The target is a Bacillaceae restriction endonuclease type IV Mrr domain-containing protein.

Target sequence: MEELRQSSINQIDQMNGRQFEEYSSSLYESLGYHTEVTKESGDFGADLILKNNDETIIVQAKRYSNKVSIQAVQEIVAAKGFYSANHAWVVTNNYFTAPARKLADANDVLLLDRDLLIKLSAQVNRQNTQRPTKLEQSSL

Starting nanobody binder, numbered sequentially along the chain: QVQLQESGGGLVQAGGSLRLSCAVSGISADILVMYWYRQAPGKQRELVAIIIFERGTAYADSAKGRFTISRDNTKNTVYLQMDNLKPEDTAVYYCNAERNGRNYWGQGTQVTVSS

Predicted structure:
């Protein structure tokens, strides 16, 4: 766990914004979502579209050296309306400001900060390293 | 306010099964990131399983292939189905939830697997 956690931190911190968006997409596919990475970031504030049978989740991925502010939450709220998505997420390699967290709660936005991202990445990496299985098989 | 209540623990023979439940009140469970942790006597608490929304799941190596996390949104409840239990699975199991910097813990339920 600690070794995988350390590796995930190092990988994430070295990525540019596009690499981070694609990394996040790969992570969510390993968790069982179908994902699309948009080529035109900033299209109404969504970078990723996650889908399963009955729901659409729009995601904005932010690779920042500083905490993510309310602007990212404002953007994904607008995107949620535009795409008629069921859920909206903002994902970062960093943390969120207190105002961003308050705005996200008020608008049903899930914030995946550095700690949660590392936690998810460590579990997914161990699954892929030990056994090439779909997440559905792992979640039996 | 928000409360998590575990149930379903108990004594079971090796090779047996148990289903743990985590009833959530005060918030819809489907907007939370939900976890199962466990802590054996004298050991550090360890992550067992994660569920994010309906289908985003991940497992610790010790749980893969034997444990399944799931949720039933009509009951606002998260489950841990534990199959092929081993004595080393003996621990207090904790339900944990987080959303946007807020964190909630249940009180724990004891699982004891006898050989």
């Amino acid at each position: 766990m600690e070794e995988l956690r350390q590796s995930s931190i190092n990988q994430i911190d070295q990525m540019n914004g596009r690499q981070f968006e694609e990394y996040s997409s790969s992570l969510y596919e390993s968790l069982g979502y179908h994902t699309e990475v948009t080529k035109e970031s900033g299209d109404f504030g969504a970078d990723l579209i996650l889908k399963n049978n009955d729901e659409t989740i729009i995601v904005q991925a932010k690779r920042y050296s500083n905490k993510v502010s309310i602007q990212a939450v404002q953007e994904i709220v607008a995107a949620k309306g535009f795409y008629s998505a069921n859920h909206a997420w903002v994902v970062t390699n960093n943390y969120f400001t207190a105002p961003a967290r308050k705005l996200a709660d008020a608008n049903d936005v899930l914030l995946l900060d550095r700690d949660l991202l590392i936690k998810l990445s460590a579990q997914v990496n161990r699954q892929n390293t030990q056994r090439p299985t779909k997440l559905e098989q792992s979640s039996l | 306010q928000v409360q998590l209540q575990e149930s379903g623990g108990g004594l079971v023979q090796a090779g047996g099964s148990l289903r743990l439940s985590c009833a959530v009140s005060g918030i819809s469970a489907d907007i939370l990131v939900m976890y199962w942790y466990r802590q054996a006597p004298g050991k550090q608490r360890e992550l067992v399983a994660i569920i994010i929304f309906e289908r985003g799941t991940a497992y610790a190596d010790s749980a893969k292939g034997r444990f399944t996390i799931s949720r039933d949104n009509t009951k606002n409840t998260v489950y841990l189905q534990m199959d092929n239990l081993k004595p080393e699975d003996t621990a207090v199991y904790y339900c944990n939830a987080e959303r946007n910097g807020r964190n909630y813990w249940g009180q724990g339920t004891q699982v004891t697997v006898s050989s």

All structures and binding effects here are computed predictions, not measurements.

## Mutant 1: R99H, N100T, G101E

In the binder's CDR3 loop, R99 forms a salt bridge with target D105 and hydrogen-bonds to the target's V109 backbone. Binder N100 hydrogen-bonds to target D105 and the V109 and L111 backbones, while binder G101 grazes target R101. Is the predicted effect of R99H, N100T and G101E on affinity positive, negative or null?

Result: Strongly negative, so the starting design remains the running best. No reliable bound structure emerges, but removing a positive charge and adding a negative one near target D105 is a plausible cause.

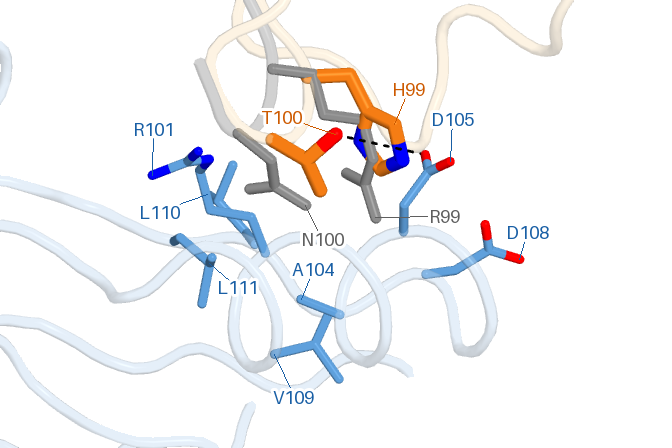
N100T and R99H near target D105, V109 and L111, with old side chains gray, new ones orange and target residues blue. Dashes in these pictures mark polar contacts in a single prediction; the text counts only contacts that most of the models share.

## Mutant 2: I31N, A58G

Binder I31, in CDR1, brushes target D108 and L110, and binder A58, in CDR2, rests against target Q123. Do I31N and A58G give the target a stronger partner than the running best?

Result: No, a weaker one is predicted, and both are dropped. Binder N31 only skims target H87 and L110, and binder G58 hardly reaches Q123. Binder D30 also ends up near the like-charged target E55. Poorer packing and repulsion may both contribute.

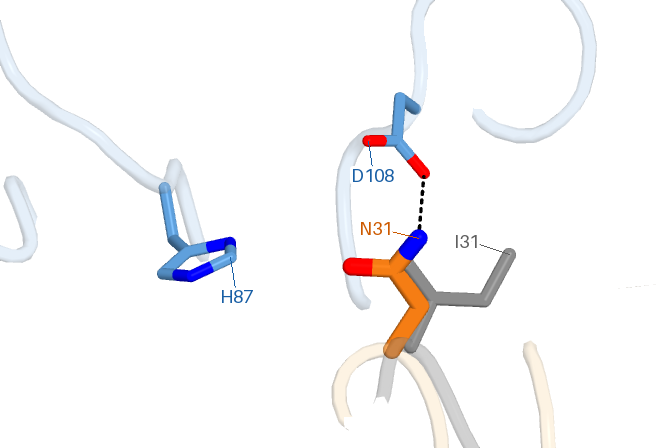
I31N beside target H87 and D108.

## Mutant 3: F53Q

Binder F53, in CDR2, lies against target strand residues I57, H87, W89 and L110. With F53Q, would the binder hold on more firmly?

Result: Yes, a firmer hold is predicted, and this becomes the running best. The glutamine loses L110, keeps the other contacts and hydrogen-bonds to target H87. This largely hydrophobic patch apparently rewards a polar partner for its histidine.

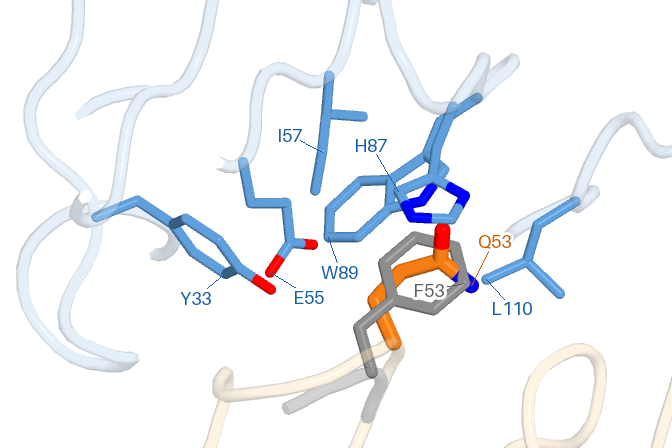
F53Q among target I57, H87, W89 and L110.

## Mutant 4: Q53L, A58Y

Binder Q53 now bonds to target H87, and binder A58 still meets target Q123. Imagine a binder that differs from the running best only by Q53L and A58Y. How would its affinity compare?

Result: Predicted affinity is much lower, and neither is kept. The leucine contacts target Y33, I57 and W89, but its side chain cannot hydrogen-bond. The tyrosine stays on Q123, while binder I52 loses target L110 and L112. Either mutation could be responsible.

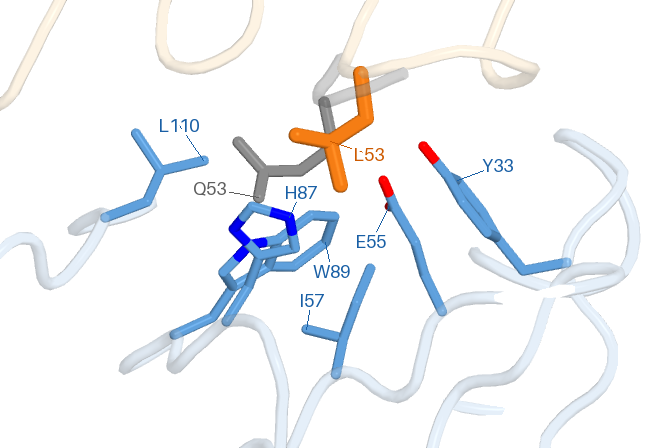
Q53L near target Y33, I57, H87 and W89.

## Mutant 5: A58Y

Binder A58 offers target Q123 just a methyl group. How would you rate A58Y alone for affinity: positive, negative or null?

Result: Negative in the prediction, so alanine stays. The ring reaches target L31, L120 and Q123, yet binder I52 again loses target L110 and L112, suggesting that the bulk displaces CDR2. The previous pair fares worse still, which implies that Q53L has its own cost.

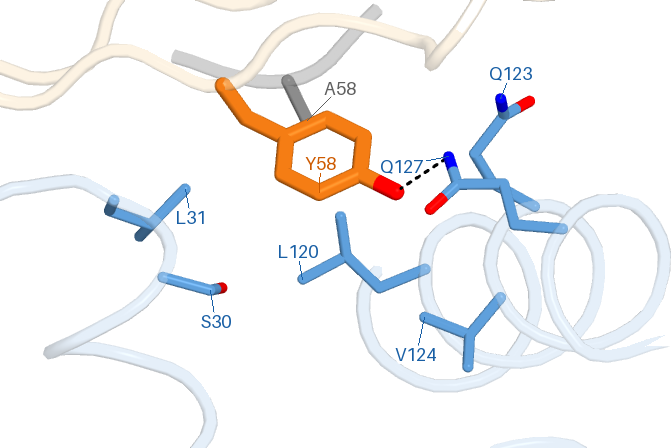
A58Y beside target L31, L120 and Q123.

## Mutant 6: T57V

The backbone of binder T57, in CDR2, hydrogen-bonds to the backbone of target L31. Is the effect of T57V positive, negative or null?

Result: Essentially null for computed affinity, and threonine is retained. Valine makes the same backbone bond, so the hydroxyl probably adds little here.

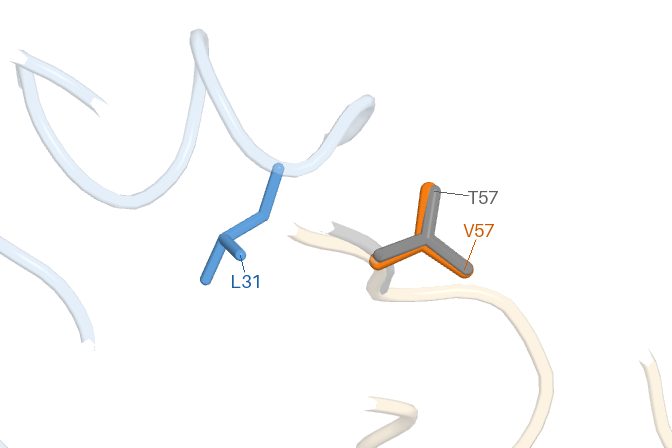
T57V next to target L31.

## Mutant 7: I31L, A58T

Binder I31 just reaches target D108, and binder A58 sits on target Q123. Would I31L with A58T make a stronger partner?

Result: Yes, a stronger one is predicted, and both join F53Q in the running best. The leucine settles against D108. The threonine contacts target L31 and Q123 and hydrogen-bonds to target Q127, while binder R99 engages target D105 more closely. Modest changes of shape seem to improve the fit, though neither mutation can be credited alone.

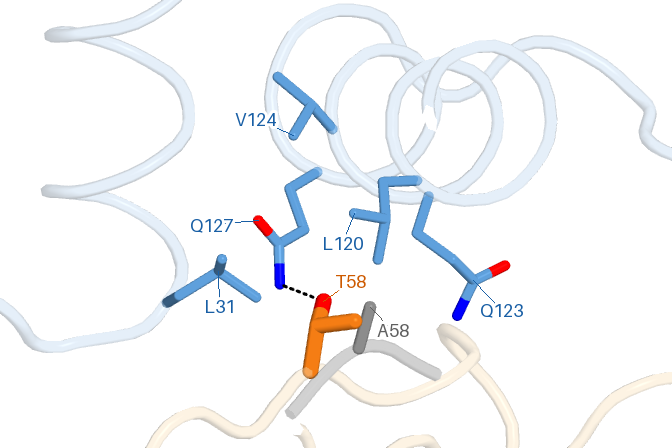
A58T among target L31, Q123 and Q127.

## Mutant 8: I52V

Binder I52, in CDR2, nestles against target W89, L110 and L112. If the binder carried I52V, would it grip more firmly?

Result: No, the modelled grip is about the same, and the running best stands. Of those contacts valine keeps only W89, but its backbone bonds to target Y33, and that of binder A60 to target Q123. These gains may offset the lost packing.

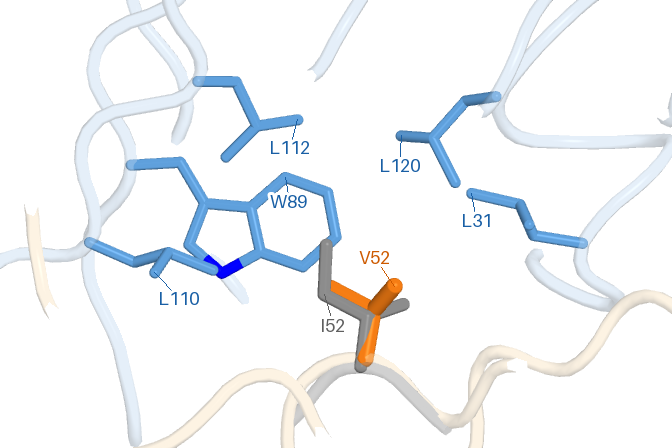
I52V near target W89, L110 and L112.

## Mutant 9: Q53I

In the running best, binder Q53 touches target I57, H87 and W89 and hydrogen-bonds to the latter two. Picture the same binder with only Q53I changed. How does its affinity compare?

Result: It is predicted to be far lower, so glutamine stays. Isoleucine still touches H87 and W89 but bonds to neither. As with phenylalanine and leucine, hydrophobic contact seems a poor substitute for the amide's hydrogen bonding.

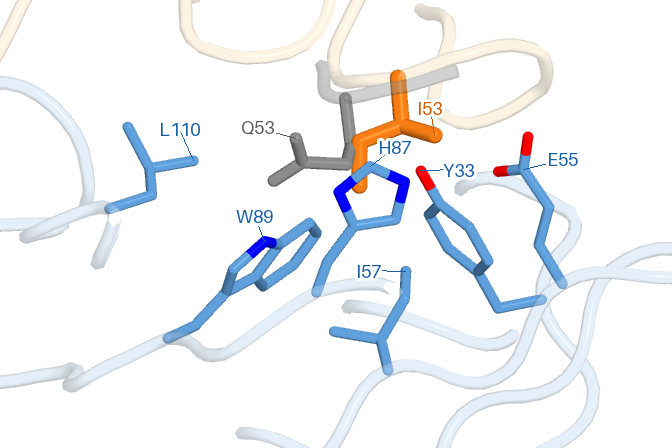
Q53I beside target I57, H87 and W89.

## Mutant 10: R55G

Binder R55, in CDR2, leans on target N52 and makes a backbone hydrogen bond to target E55. Would you call R55G positive, negative or null?

Result: Null for predicted affinity, most likely, and arginine remains. Glycine only brushes target L31, Y33 and N52, but binder Q53 and E54 gain backbone bonds to target Y33 and N52, respectively. The loop may compensate by settling differently.

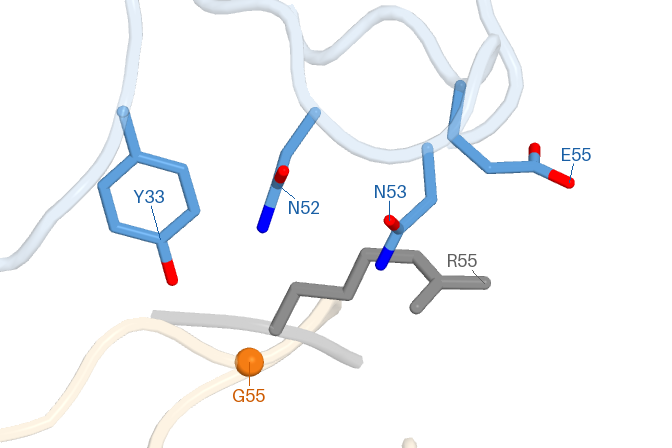
R55G near target Y33, N52 and E55.

## Mutant 11: Y59R, R99K, R102L

Binder Y59, in CDR2, skims target Q123 and Q127, while R99 and R102 in CDR3 both form salt bridges with target D105. Is the combined effect of Y59R, R99K and R102L positive, negative or null?

Result: Strongly negative for modelled affinity, and all are discarded. Binder R59 remains peripheral, K99 touches target D105 without a salt bridge, and L102 finds no lasting contact. Losing both bridges is a likely cause, although binder T57 also loses its backbone bond to target L31.

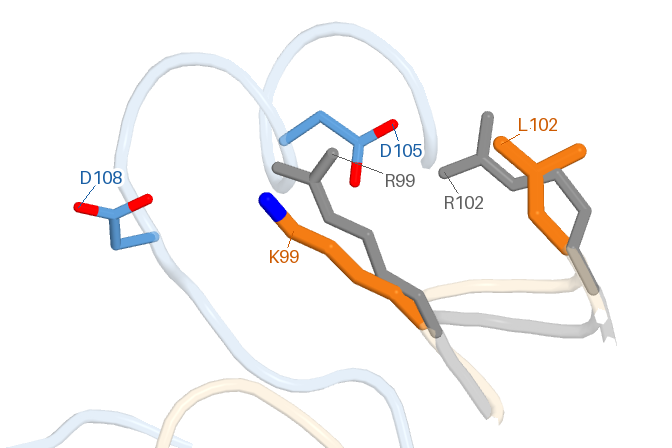
R99K and R102L near target D105 and D108.

## Mutant 12: Y35G, I52L, E54G

Binder Y35, in CDR1, rests on target K119, and binder I52 on target W89, L110 and L112. Binder E54, in CDR2, hydrogen-bonds to target H87 and lies against the like-charged target E55, making a backbone bond to it. Do Y35G, I52L and E54G give the target a stronger partner?

Result: Yes, a stronger one is expected, and this becomes the running best. Binder G35 has no stable contact, but binder Y37 and I50 now engage target K119. Binder L52 contacts target W89 and L120, and binder G54 makes a backbone bond to target N52. Relief of charge repulsion and repacking may both help, but their shares cannot be separated.

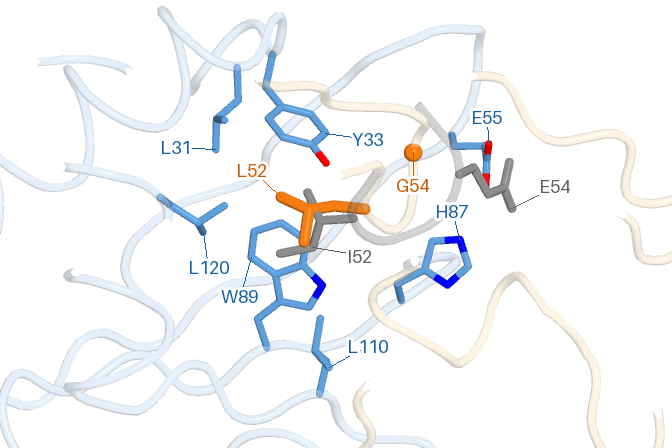
I52L and E54G among target E55, H87, W89 and L120.

## Mutant 13: G56L, T58V, R102N

Binder G56, in CDR2, makes a backbone bond to target Y33. Binder T58 contacts target L31 and Q123, and binder R102 now only grazes target D105. With G56L, T58V and R102N, would the binder hold on more firmly?

Result: No, less firmly by prediction, and none is kept. The new leucine touches target L31, G32 and Y33 without the backbone bond, the valine keeps only Q123, and the asparagine has no steady partner. Binder L52 loses target W89 and L120, so the mutations may push CDR2 out of its hydrophobic seat.

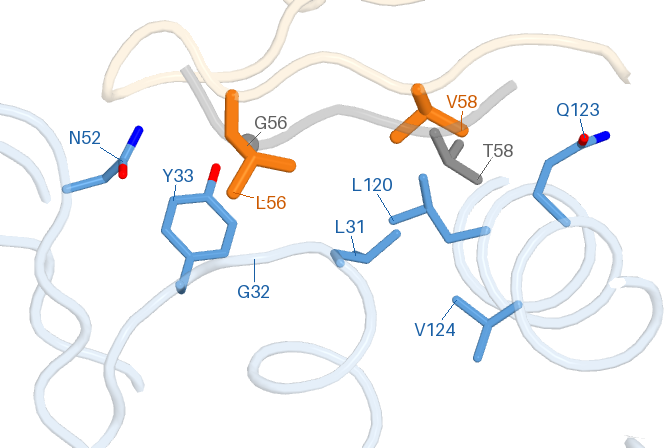
G56L and T58V near target L31, G32, Y33 and Q123.

## Mutant 14: Y59I, N100A

Binder Y59 lightly touches target Q123, while binder N100 hydrogen-bonds to target D105 and the V109 and L111 backbones. Suppose only Y59I and N100A are introduced. How would affinity compare?

Result: Predicted affinity is roughly unchanged, and the running best stands. The isoleucine stays peripheral, and the alanine trades those bonds for contact with target R101. The contacts do not explain why this costs so little.

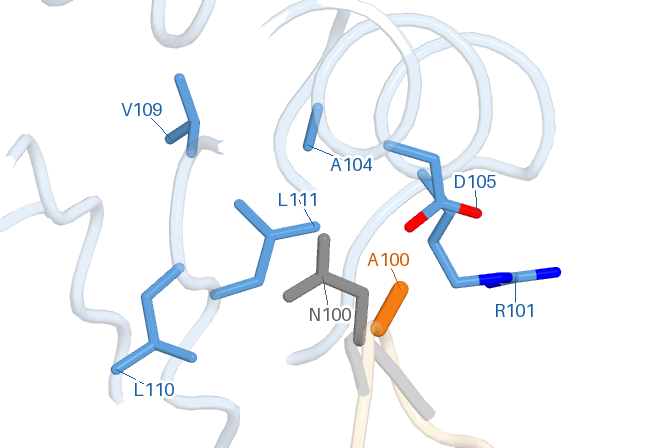
N100A beside target R101, D105, V109 and L111.

## Mutant 15: L31F, G56L

Binder L31 lies against target D108, and the backbone of binder G56 bonds to target Y33. How would you rate L31F with G56L: positive, negative or null?

Result: Strongly negative for computed affinity, and both are dropped. The phenylalanine still meets D108, while the new leucine touches target L31 and Y33 but loses the backbone bond. Binder T57 and T58 lose their bond and packing, respectively, with target L31. Crowding at position 56 would fit both G56L mutants, though that mutation is never tested alone.

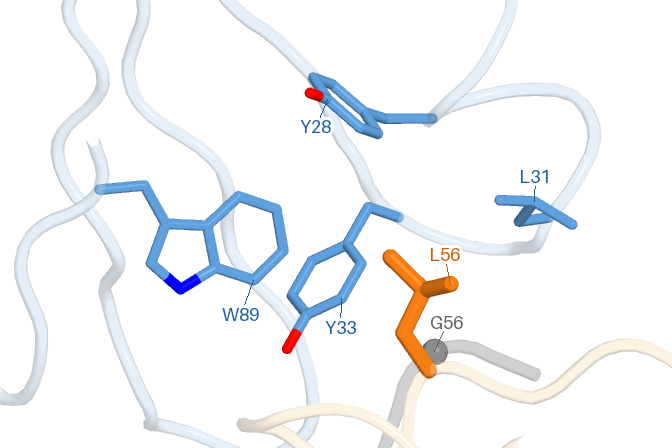
G56L among target Y28, L31, Y33 and W89.

## The overall best

Mutant 12 carries I31L, Y35G, I52L, F53Q, E54G and A58T. It is predicted to bind far better than the starting design, with a confidently modelled interface.

Final sequence: QVQLQESGGGLVQAGGSLRLSCAVSGISADLLVMGWYRQAPGKQRELVAIILQGRGTTYADSAKGRFTISRDNTKNTVYLQMDNLKPEDTAVYYCNAERNGRNYWGQGTQVTVSS

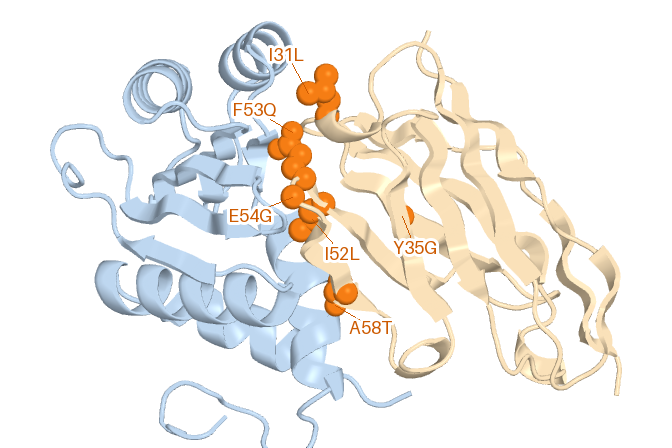
The whole final complex, with the target pale blue, the binder pale orange and side chains that differ from the start as orange spheres.

## What does this target want from a binder?

The predictions favor a closely fitting CDR2. The clearest preference is for glutamine at binder position 53, hydrogen-bonding to target H87 and W89. The favored loop also has an aliphatic residue at 52 against target W89, glycines at 54 and 56, and threonine at 58 against target L31 and Q123, although much of that evidence comes from combined mutations.

Elsewhere in the model, binder L31, V33, L47 and I50 supply packing, binder Y37 and E98 give target K119 polar partners, and binder R99 pairs with the acidic target D105 and D108. Binder positions 55, 57, 59 and 100 appear more forgiving, each accepting a replacement in at least one mutant.

The predictions argue against hydrophobic residues at binder position 53 and a bulky ring at 58. More tentatively, they disfavor glycine at 58, a large side chain at 56, an acid beside target E55, and CDR3 changes that give up the salt bridges to target D105.